# A nanobody on the MPN domain of NMCC_1157

The surface covered by this nanobody ran from a helix near the target's amino terminus across several strands and their adjoining loops, mixing aliphatic and aromatic side chains with polar and charged ones. The target was the MPN domain of the UPF0758 protein NMCC_1157 from Neisseria meningitidis serogroup C. All structures and binding effects described here were inferred by computation, not observed.

Target sequence: VLSDPDTVADYLRFHLGQEKVEVSVALLLNRQNQLIAVRELSRGTVAENTIYIREIVKLALDEYADSLIIAHNHPGGSPEPSQEDIMFTRRLAQAMSLVDVSLLDHFIVTAQTVRSFRQLGLM

Starting nanobody: QVQLVETGGGLVQPGGSLRLSCTASGFTYDNYIDNWVRQAPGKGLEWLSLITRVAIDTSYADSVKGRFTISRDNAKNTLYLQMNSLQPDDTAVYFCARLPLVVTGGPPSFSLHWGQGTQVTVSS

Co-folded model of the target and the binder:
Amino acid sequence: VLSDPDTVADYLRFHLGQEKVEVSVALLLNRQNQLIAVRELSRGTVAENTIYIREIVKLALDEYADSLIIAHNHPGGSPEPSQEDIMFTRRLAQAMSLVDVSLLDHFIVTAQTVRSFRQLGLM
Amino acid sequence: QVQLVETGGGLVQPGGSLRLSCTASGFTYDNYIDNWVRQAPGKGLEWLSLITRVAIDTSYADSVKGRFTISRDNAKNTLYLQMNSLQPDDTAVYFCARLPLVVTGGPPSFSLHWGQGTQVTVSS
């Protein structure tokens, strides 16, 4: 069995691989679990390092998404979710559920590891 | 045996244009993203663009936005990258990559397939 976490890490490294800052992305899916859009949510500059849940909700509704997956890299190499990551993910899942959109998972990607919030029990 | 084959690379003068093609064969899933990625000499991989199978949604890296256009022909199972206003910094090996999304009732999973690459050189 090829490791799916390594494949996700490779994709995110390609998508974000030259970035020296934290970048977050959303993968938006329709009711048939087909990927319909990929959107950058944030890029870790000092002035622009805030993700607003209302903007993610608006994005999901504008794209007619039924579900989403979010992911971000940790340029410093730690695969561990921060407390801020956990709180944000919990609040995002609650907001999405109110508009009938499922947050399927949140991935943290480093050079060597992939962590799934769902597999870690953090969702 | 899945396969992605890039063609259309070559030598072009600054300001010129090229169109790359990537033909896919052997894939049985139809839920995927197609991507273009490049690697300049001595540097890491740089994602350039993607296109979804459903909804025909496209995205571009800032470095190529306005100059490059991704498209696909589903009947020919072929992905394209139209590259305009090429500069020496665009010199690289260009790869197509297909990311099928597999959702089987558990966490979503991804698998990434690569082509062999095609060389683009922008030089006077």

Residues are numbered sequentially along each chain, not by an antibody scheme. Each trial edited the best binder so far, called the parent sequence, and edits were carried forward only when predicted binding improved.

## The target's strands and flanking helix

Trial 1 combined V54F, D57I, G106W and F110Y. Binder Val54 had rested on target Gln34 and Ile36, and Asp57 on target Ala37, with a salt bridge to target Arg39. Binder Gly106 had grazed target Arg118, while Phe110 had covered target Val8, Leu27 and Ile69. Predicted affinity diminished versus the parent sequence. No reliable pose emerged, and no single edit could be blamed.

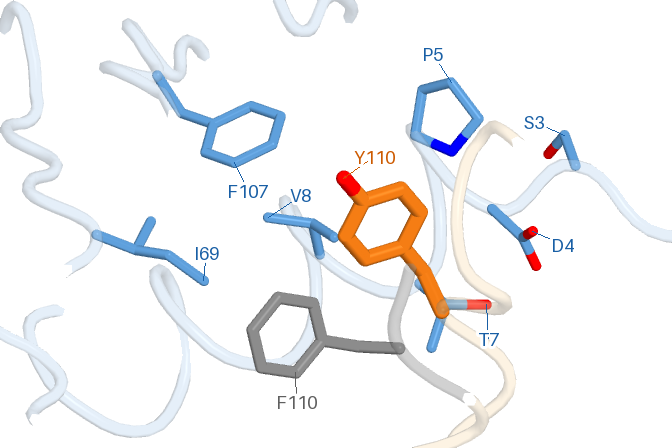
F110Y laid onto the parent's pose, with the old side chain gray, the new one orange, and target residues including Val8, Ile69 and Phe107 blue. Throughout, dashed lines are the polar contacts of just the one model drawn; the text follows the consensus of the predictions, so the two can differ.

Trial 2 paired N35F with L101I. Binder Asn35 had brushed target Tyr11, and Leu101 had lain against target Leu29. By the model's reckoning, the variant was as good a binder as the parent sequence, which stayed in place. The new Phe35 packed against target Tyr11, while Ile101 met target Leu35 instead, apparently a reshuffling of nonpolar contact without net gain.

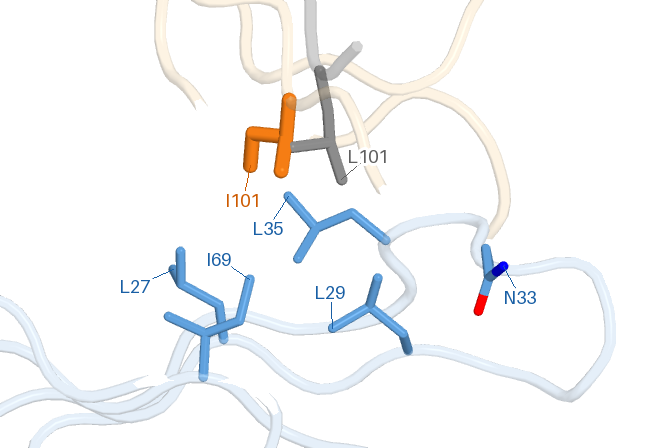
L101I near target Leu29 and Leu35.

Trial 3 introduced N31Y, T52F, V54H and D57Q. Binder Asn31 had hydrogen-bonded to the backbone of target Asn33 and Leu35, while Thr52, Val54 and Asp57 had lined the target stretch from Gln34 to Arg39. The modelled interaction suffered. The variant could not be placed with confidence, though crowding by larger rings and loss of polar pairings were both plausible causes.

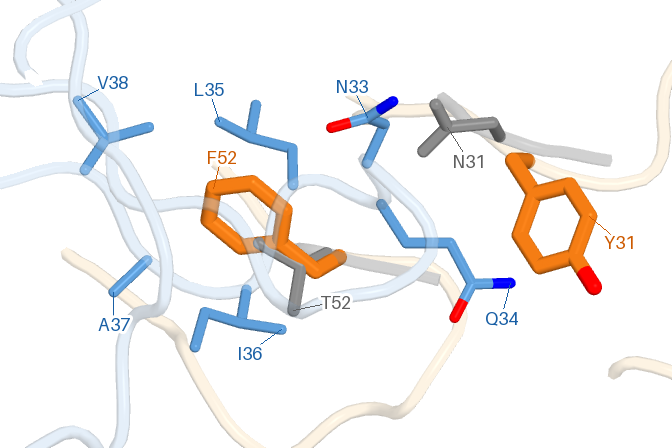
N31Y and T52F on the parent's pose, along target Asn33 to Val38.

Trial 4 made D57W alone, replacing the binder aspartate that had paired with target Arg39. The variant probably bound worse, according to the prediction. Its pose was uncertain, but a bulky indole may have fitted poorly where a short polar side chain had served.

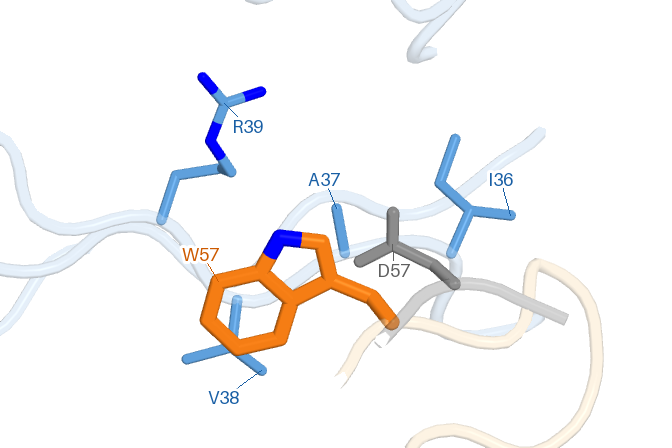
D57W beside target Ala37, Val38 and Arg39.

## The hydrophobic patch beneath CDR3

Trial 5, F110S, removed the binder ring that had covered target Val8, Leu27 and Ile69. Given this edit, the variant was expected to fall short of the parent sequence. No dependable pose resulted; serine was presumably too small and polar to cover that hydrocarbon surface.

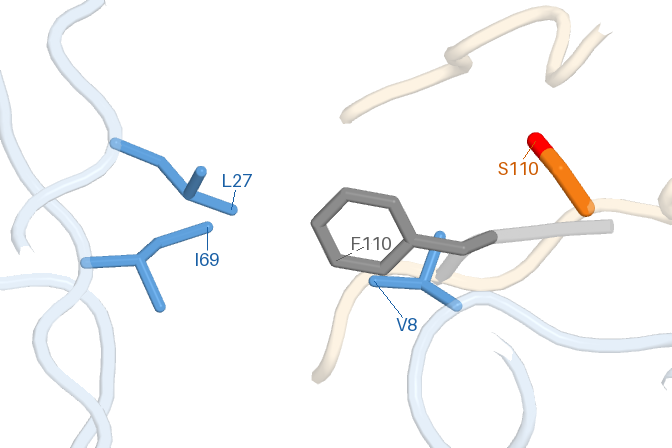
F110S with target Val8, Leu27 and Ile69.

Trial 6 joined N31F, I33W, V54T and F110R. Binder Asn31, Ile33 and Val54 had contacted the target stretch from Asn33 to Ile36, and Phe110 the hydrophobic patch. Together the edits made the nanobody bind worse in the model, with its contacts unresolved. Placing a charge on the patch could have been costly, although that effect was not isolated.

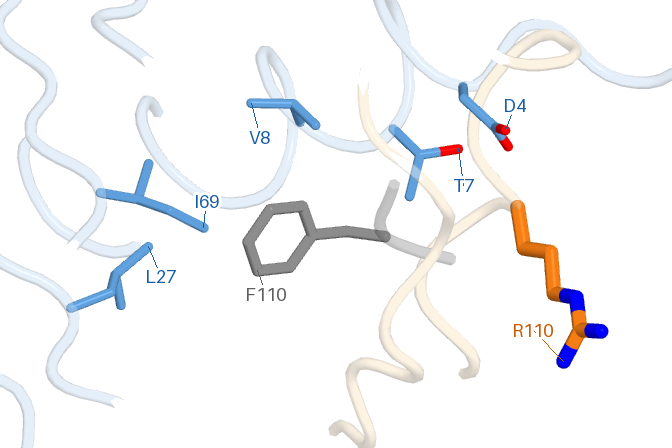
F110R on the parent's pose, near target Val8, Leu27 and Ile69.

Trial 7, F110N, again replaced the binder ring over target Val8, Leu27 and Ile69. Computed affinity fell below that of the parent sequence. The pose was unsettled, but the agreement with serine suggested that a small polar group could not stand in for a large nonpolar one.

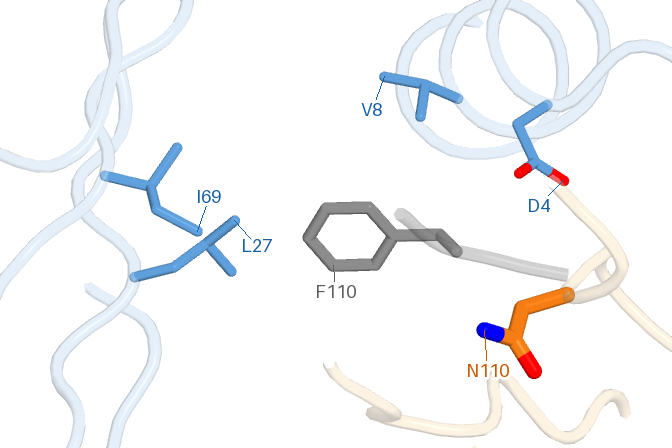
F110N on the parent's pose, near target Asp4, Val8, Leu27 and Ile69.

Trial 8 comprised N35D, S59G, P108G and L112F. Binder Pro108 had sat on target Ile69 and Leu104, and Leu112 on target Asp10, Tyr11 and Phe14. Binder Asn35 had only skimmed target Tyr11, and Ser59 had lacked a steady partner. The model judged the variant a weaker binder than the parent sequence and offered no trustworthy pose. Glycine may have loosened CDR3, among other possibilities.

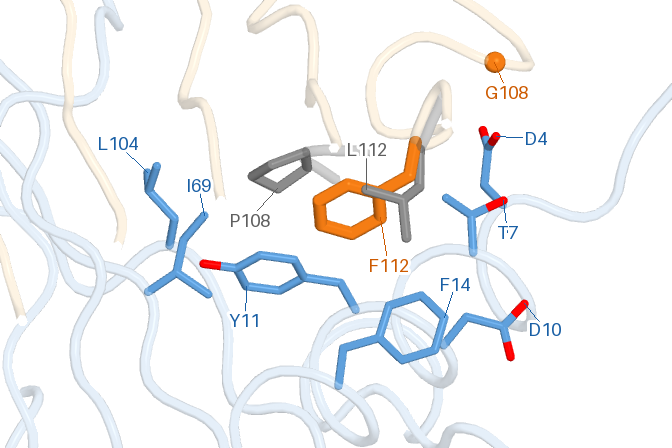
L112F and P108G on the parent's pose, with target Tyr11, Phe14, Ile69 and Leu104.

## The rim of the interface

Trial 9 coupled S59W, at a binder position without steady contact, with V103N, where valine had leaned on target Asn33. The interaction was predicted to suffer. Without a credible pose, added bulk at one site could not be separated from lost nonpolar packing at the other.

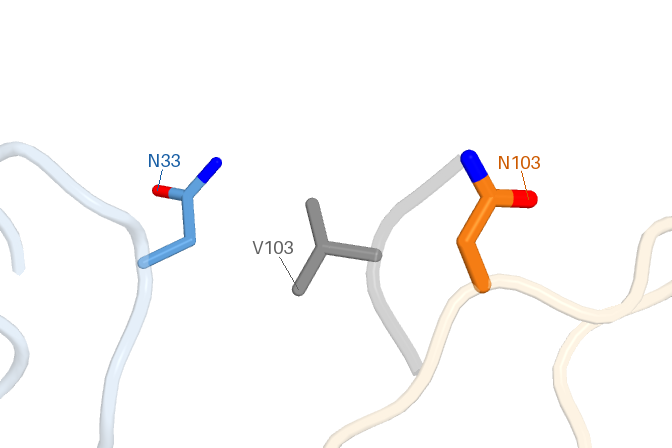
V103N on the parent's pose, beside target Asn33.

Trial 10, S59T, added a methyl group to the same unengaged binder serine. The variant probably bound about equally, by the computation, and was not kept. The threonine only grazed target Val38, seemingly too little to matter.

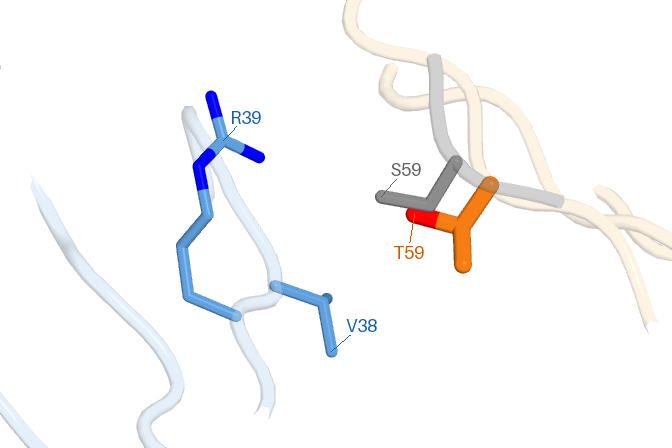
S59T near target Val38 and Arg39.

Trial 11 made P107R, where the binder proline had packed against target Arg118. The variant was expected to surpass the parent sequence in binding, and the edit was carried forward. The new arginine made only glancing contact with target Arg118, so the contacts did not explain the gain.

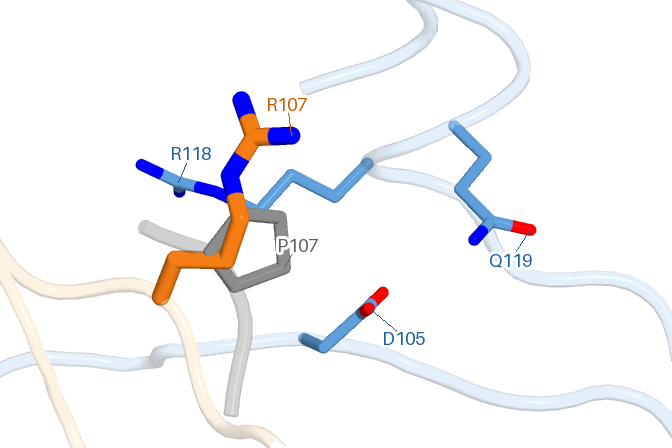
P107R near target Asp105, Arg118 and Gln119.

## The surface facing CDR1 and CDR2

Trial 12 brought together Y32M, I33N, G106E and S111I. Binder Ile33 had packed against target Leu35, which Tyr32 had brushed. Binder Gly106 had lightly touched target Leu104 and Arg118, and Ser111 target Leu2 and Thr7. These edits made the nanobody bind far worse in the prediction, and no secure pose remained. Making binder position 33 polar was one plausible contributor.

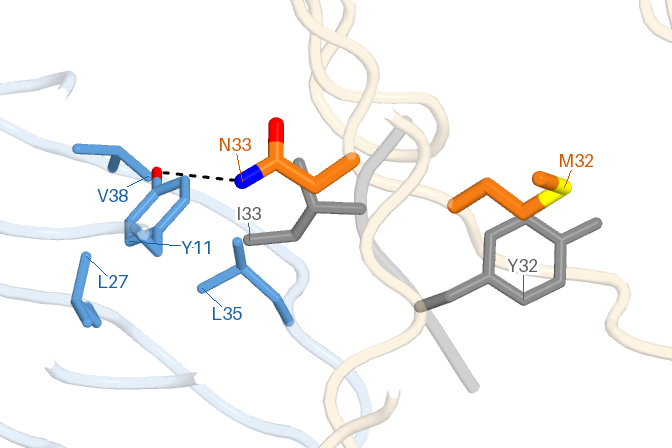
I33N and Y32M near target Tyr11 and Leu35.

Trial 13 applied N31D, L50F, D57T and F110M. Binder Asn31 and Asp57 had both hydrogen-bonded to target backbone, Asp57 also pairing with target Arg39. Binder Leu50 had rested on target Val38, and Phe110 on the hydrophobic patch. Predicted affinity dropped far below that of the parent sequence. The pose was indeterminate; disturbing contacts in all three CDRs may have compounded the cost.

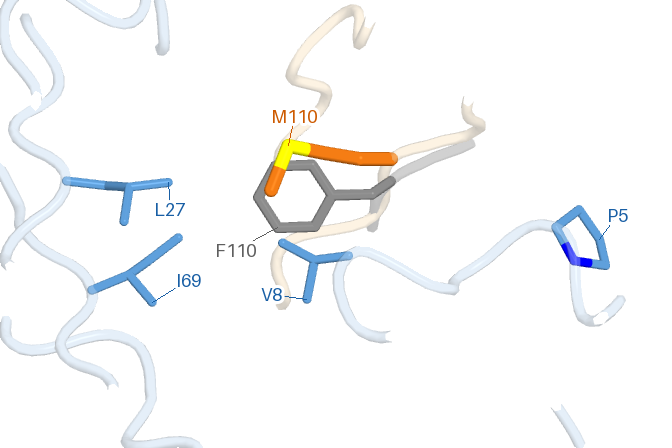
F110M with target Pro5, Val8, Leu27 and Ile69.

Trial 14 combined Y32F, I33L, A55R and P100D. Binder Ile33 and, faintly, Tyr32 had touched target Leu35, Ala55 had met target Ile36, and Pro100 had held no steady contact. By the model's reckoning, the variant was a stronger binder, and it became the parent sequence.

The new Leu33 reached target Tyr11 as well as Leu35. Binder Arg55 stayed against target Ile36 while forming a salt bridge with target Glu63 and a hydrogen bond to its backbone, a role suited to arginine's aliphatic stem and charged tip. Binder Phe32 and Asp100 added no contacts. The gains apparently outweighed losing the bond from binder Asp57 to the backbone of target Val38 and the packing of binder Phe110 on target Ile69, though no edit could be credited alone.

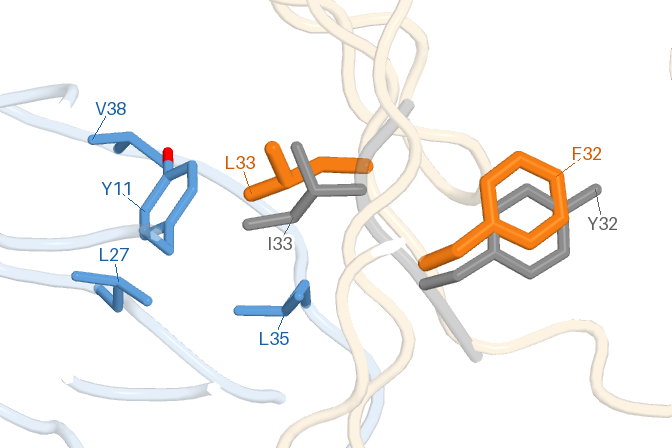
I33L and Y32F near target Tyr11 and Leu35.

Trial 15 made L33I, R53Y, R55G and R107P. Binder Leu33 and Arg55 had held the contacts just described, Arg53 had lacked a steady partner, and Arg107 had grazed target Gln119. The computed interaction suffered. Binder Ile33 kept target Leu35 but lost Tyr11, and the other new residues made no lasting contact. The loss was consistent with undoing earlier gains, without showing which mattered most.

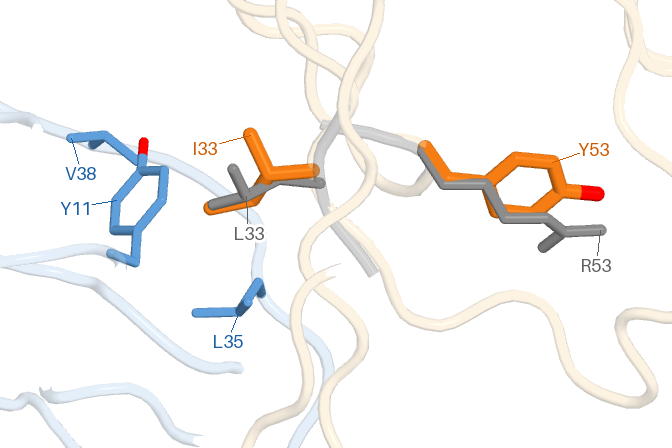
L33I and R53Y with target Tyr11, Leu35 and Val38.

Trial 16, D57S, shortened the binder side chain that had lain on target Ala37 and paired with target Arg39. The variant probably bound about equally in the model, and Asp57 stayed. Serine kept the packing and hydrogen-bonded to target Arg39, while binder Asn35 gained a hydrogen bond to target Tyr11. Set beside D57W, this suggested that compact polarity mattered more than charge.

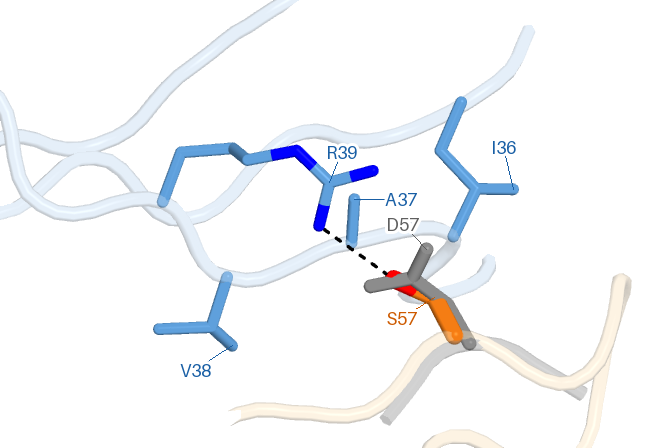
D57S beside target Ala37 and Arg39.

## CDR3 and the target's amino-terminal segment

Trial 17 introduced N31Q, V103F, F110I and L112N. Binder Asn31 had bonded to the backbone of target Asn33 and Leu35, and Val103 had touched target Asn33 and Leu104. Binder Phe110 had covered target Val8 and Leu27, and Leu112 target Asp10 and Tyr11. The variant was expected to fall short of the parent sequence in binding.

Binder Gln31 bonded instead to the backbone of target Gln32, Ile110 shifted to target Ala9 and Phe107, and Asn112 lost target Tyr11. Binder Phe103 added target Leu29, and CDR2 gained contacts too, but these apparently did not compensate for those displaced.

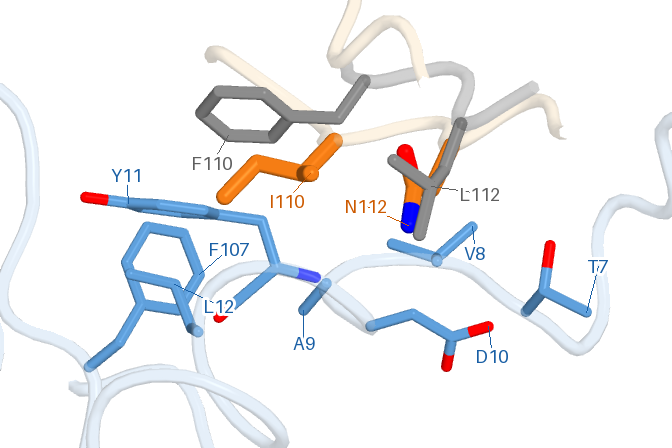
F110I and L112N among target Val8, Ala9, Asp10, Tyr11 and Phe107.

Trial 18 paired I56G with S109D. Binder Ile56 had made no steady contact, whereas Ser109 had rested on target Leu2 and Ser3. The edits made the nanobody bind better in the prediction, and both were kept. Binder Gly56 remained unengaged and Asp109 merely brushed target Ser3, leaving the improvement unexplained by contacts.

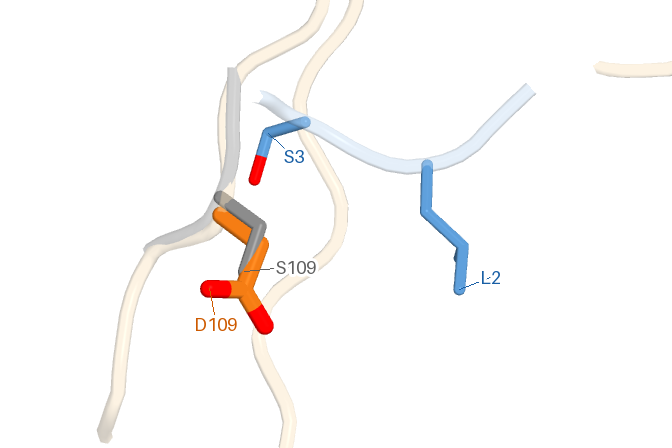
S109D beside target Leu2 and Ser3.

## The whole interface

The best design came from trial 18 and carried Y32F, I33L, A55R, I56G, P100D, P107R and S109D. It was predicted to bind far better than the starting nanobody, with moderate confidence in its modelled interface.

Final nanobody: QVQLVETGGGLVQPGGSLRLSCTASGFTYDNFLDNWVRQAPGKGLEWLSLITRVRGDTSYADSVKGRFTISRDNAKNTLYLQMNSLQPDDTAVYFCARLDLVVTGGRPDFSLHWGQGTQVTVSS

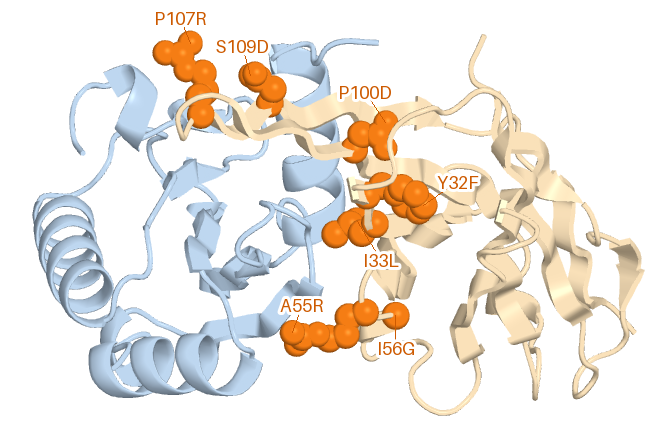
The final complex, with the target pale blue, the binder pale orange, and side chains that differ from the start as orange spheres.

The predictions favored a nonpolar core. Binder Phe110 covered target Val8, Leu27, Ile69 and Phe107; binder Leu33, Leu99 and Leu112 gathered around target Tyr11; and the unedited framework residues Leu45, Trp47 and Trp114 met target Phe14. Around this core, the favored designs had a short amide at binder position 31 for the target backbone, arginine at 55 for target Glu63, and a small polar residue, aspartate or serine, at 57 for target Arg39. Support for binder positions 31, 33, 55 and 112 came only from combined edits, whereas arginine at 107 was favored on its own for unclear reasons.

The predictions argued most directly against small polar residues at binder position 110 and tryptophan at 57. Every variant that replaced binder Phe110, alone or in company, was predicted to bind worse, making that ring the clearest feature to preserve.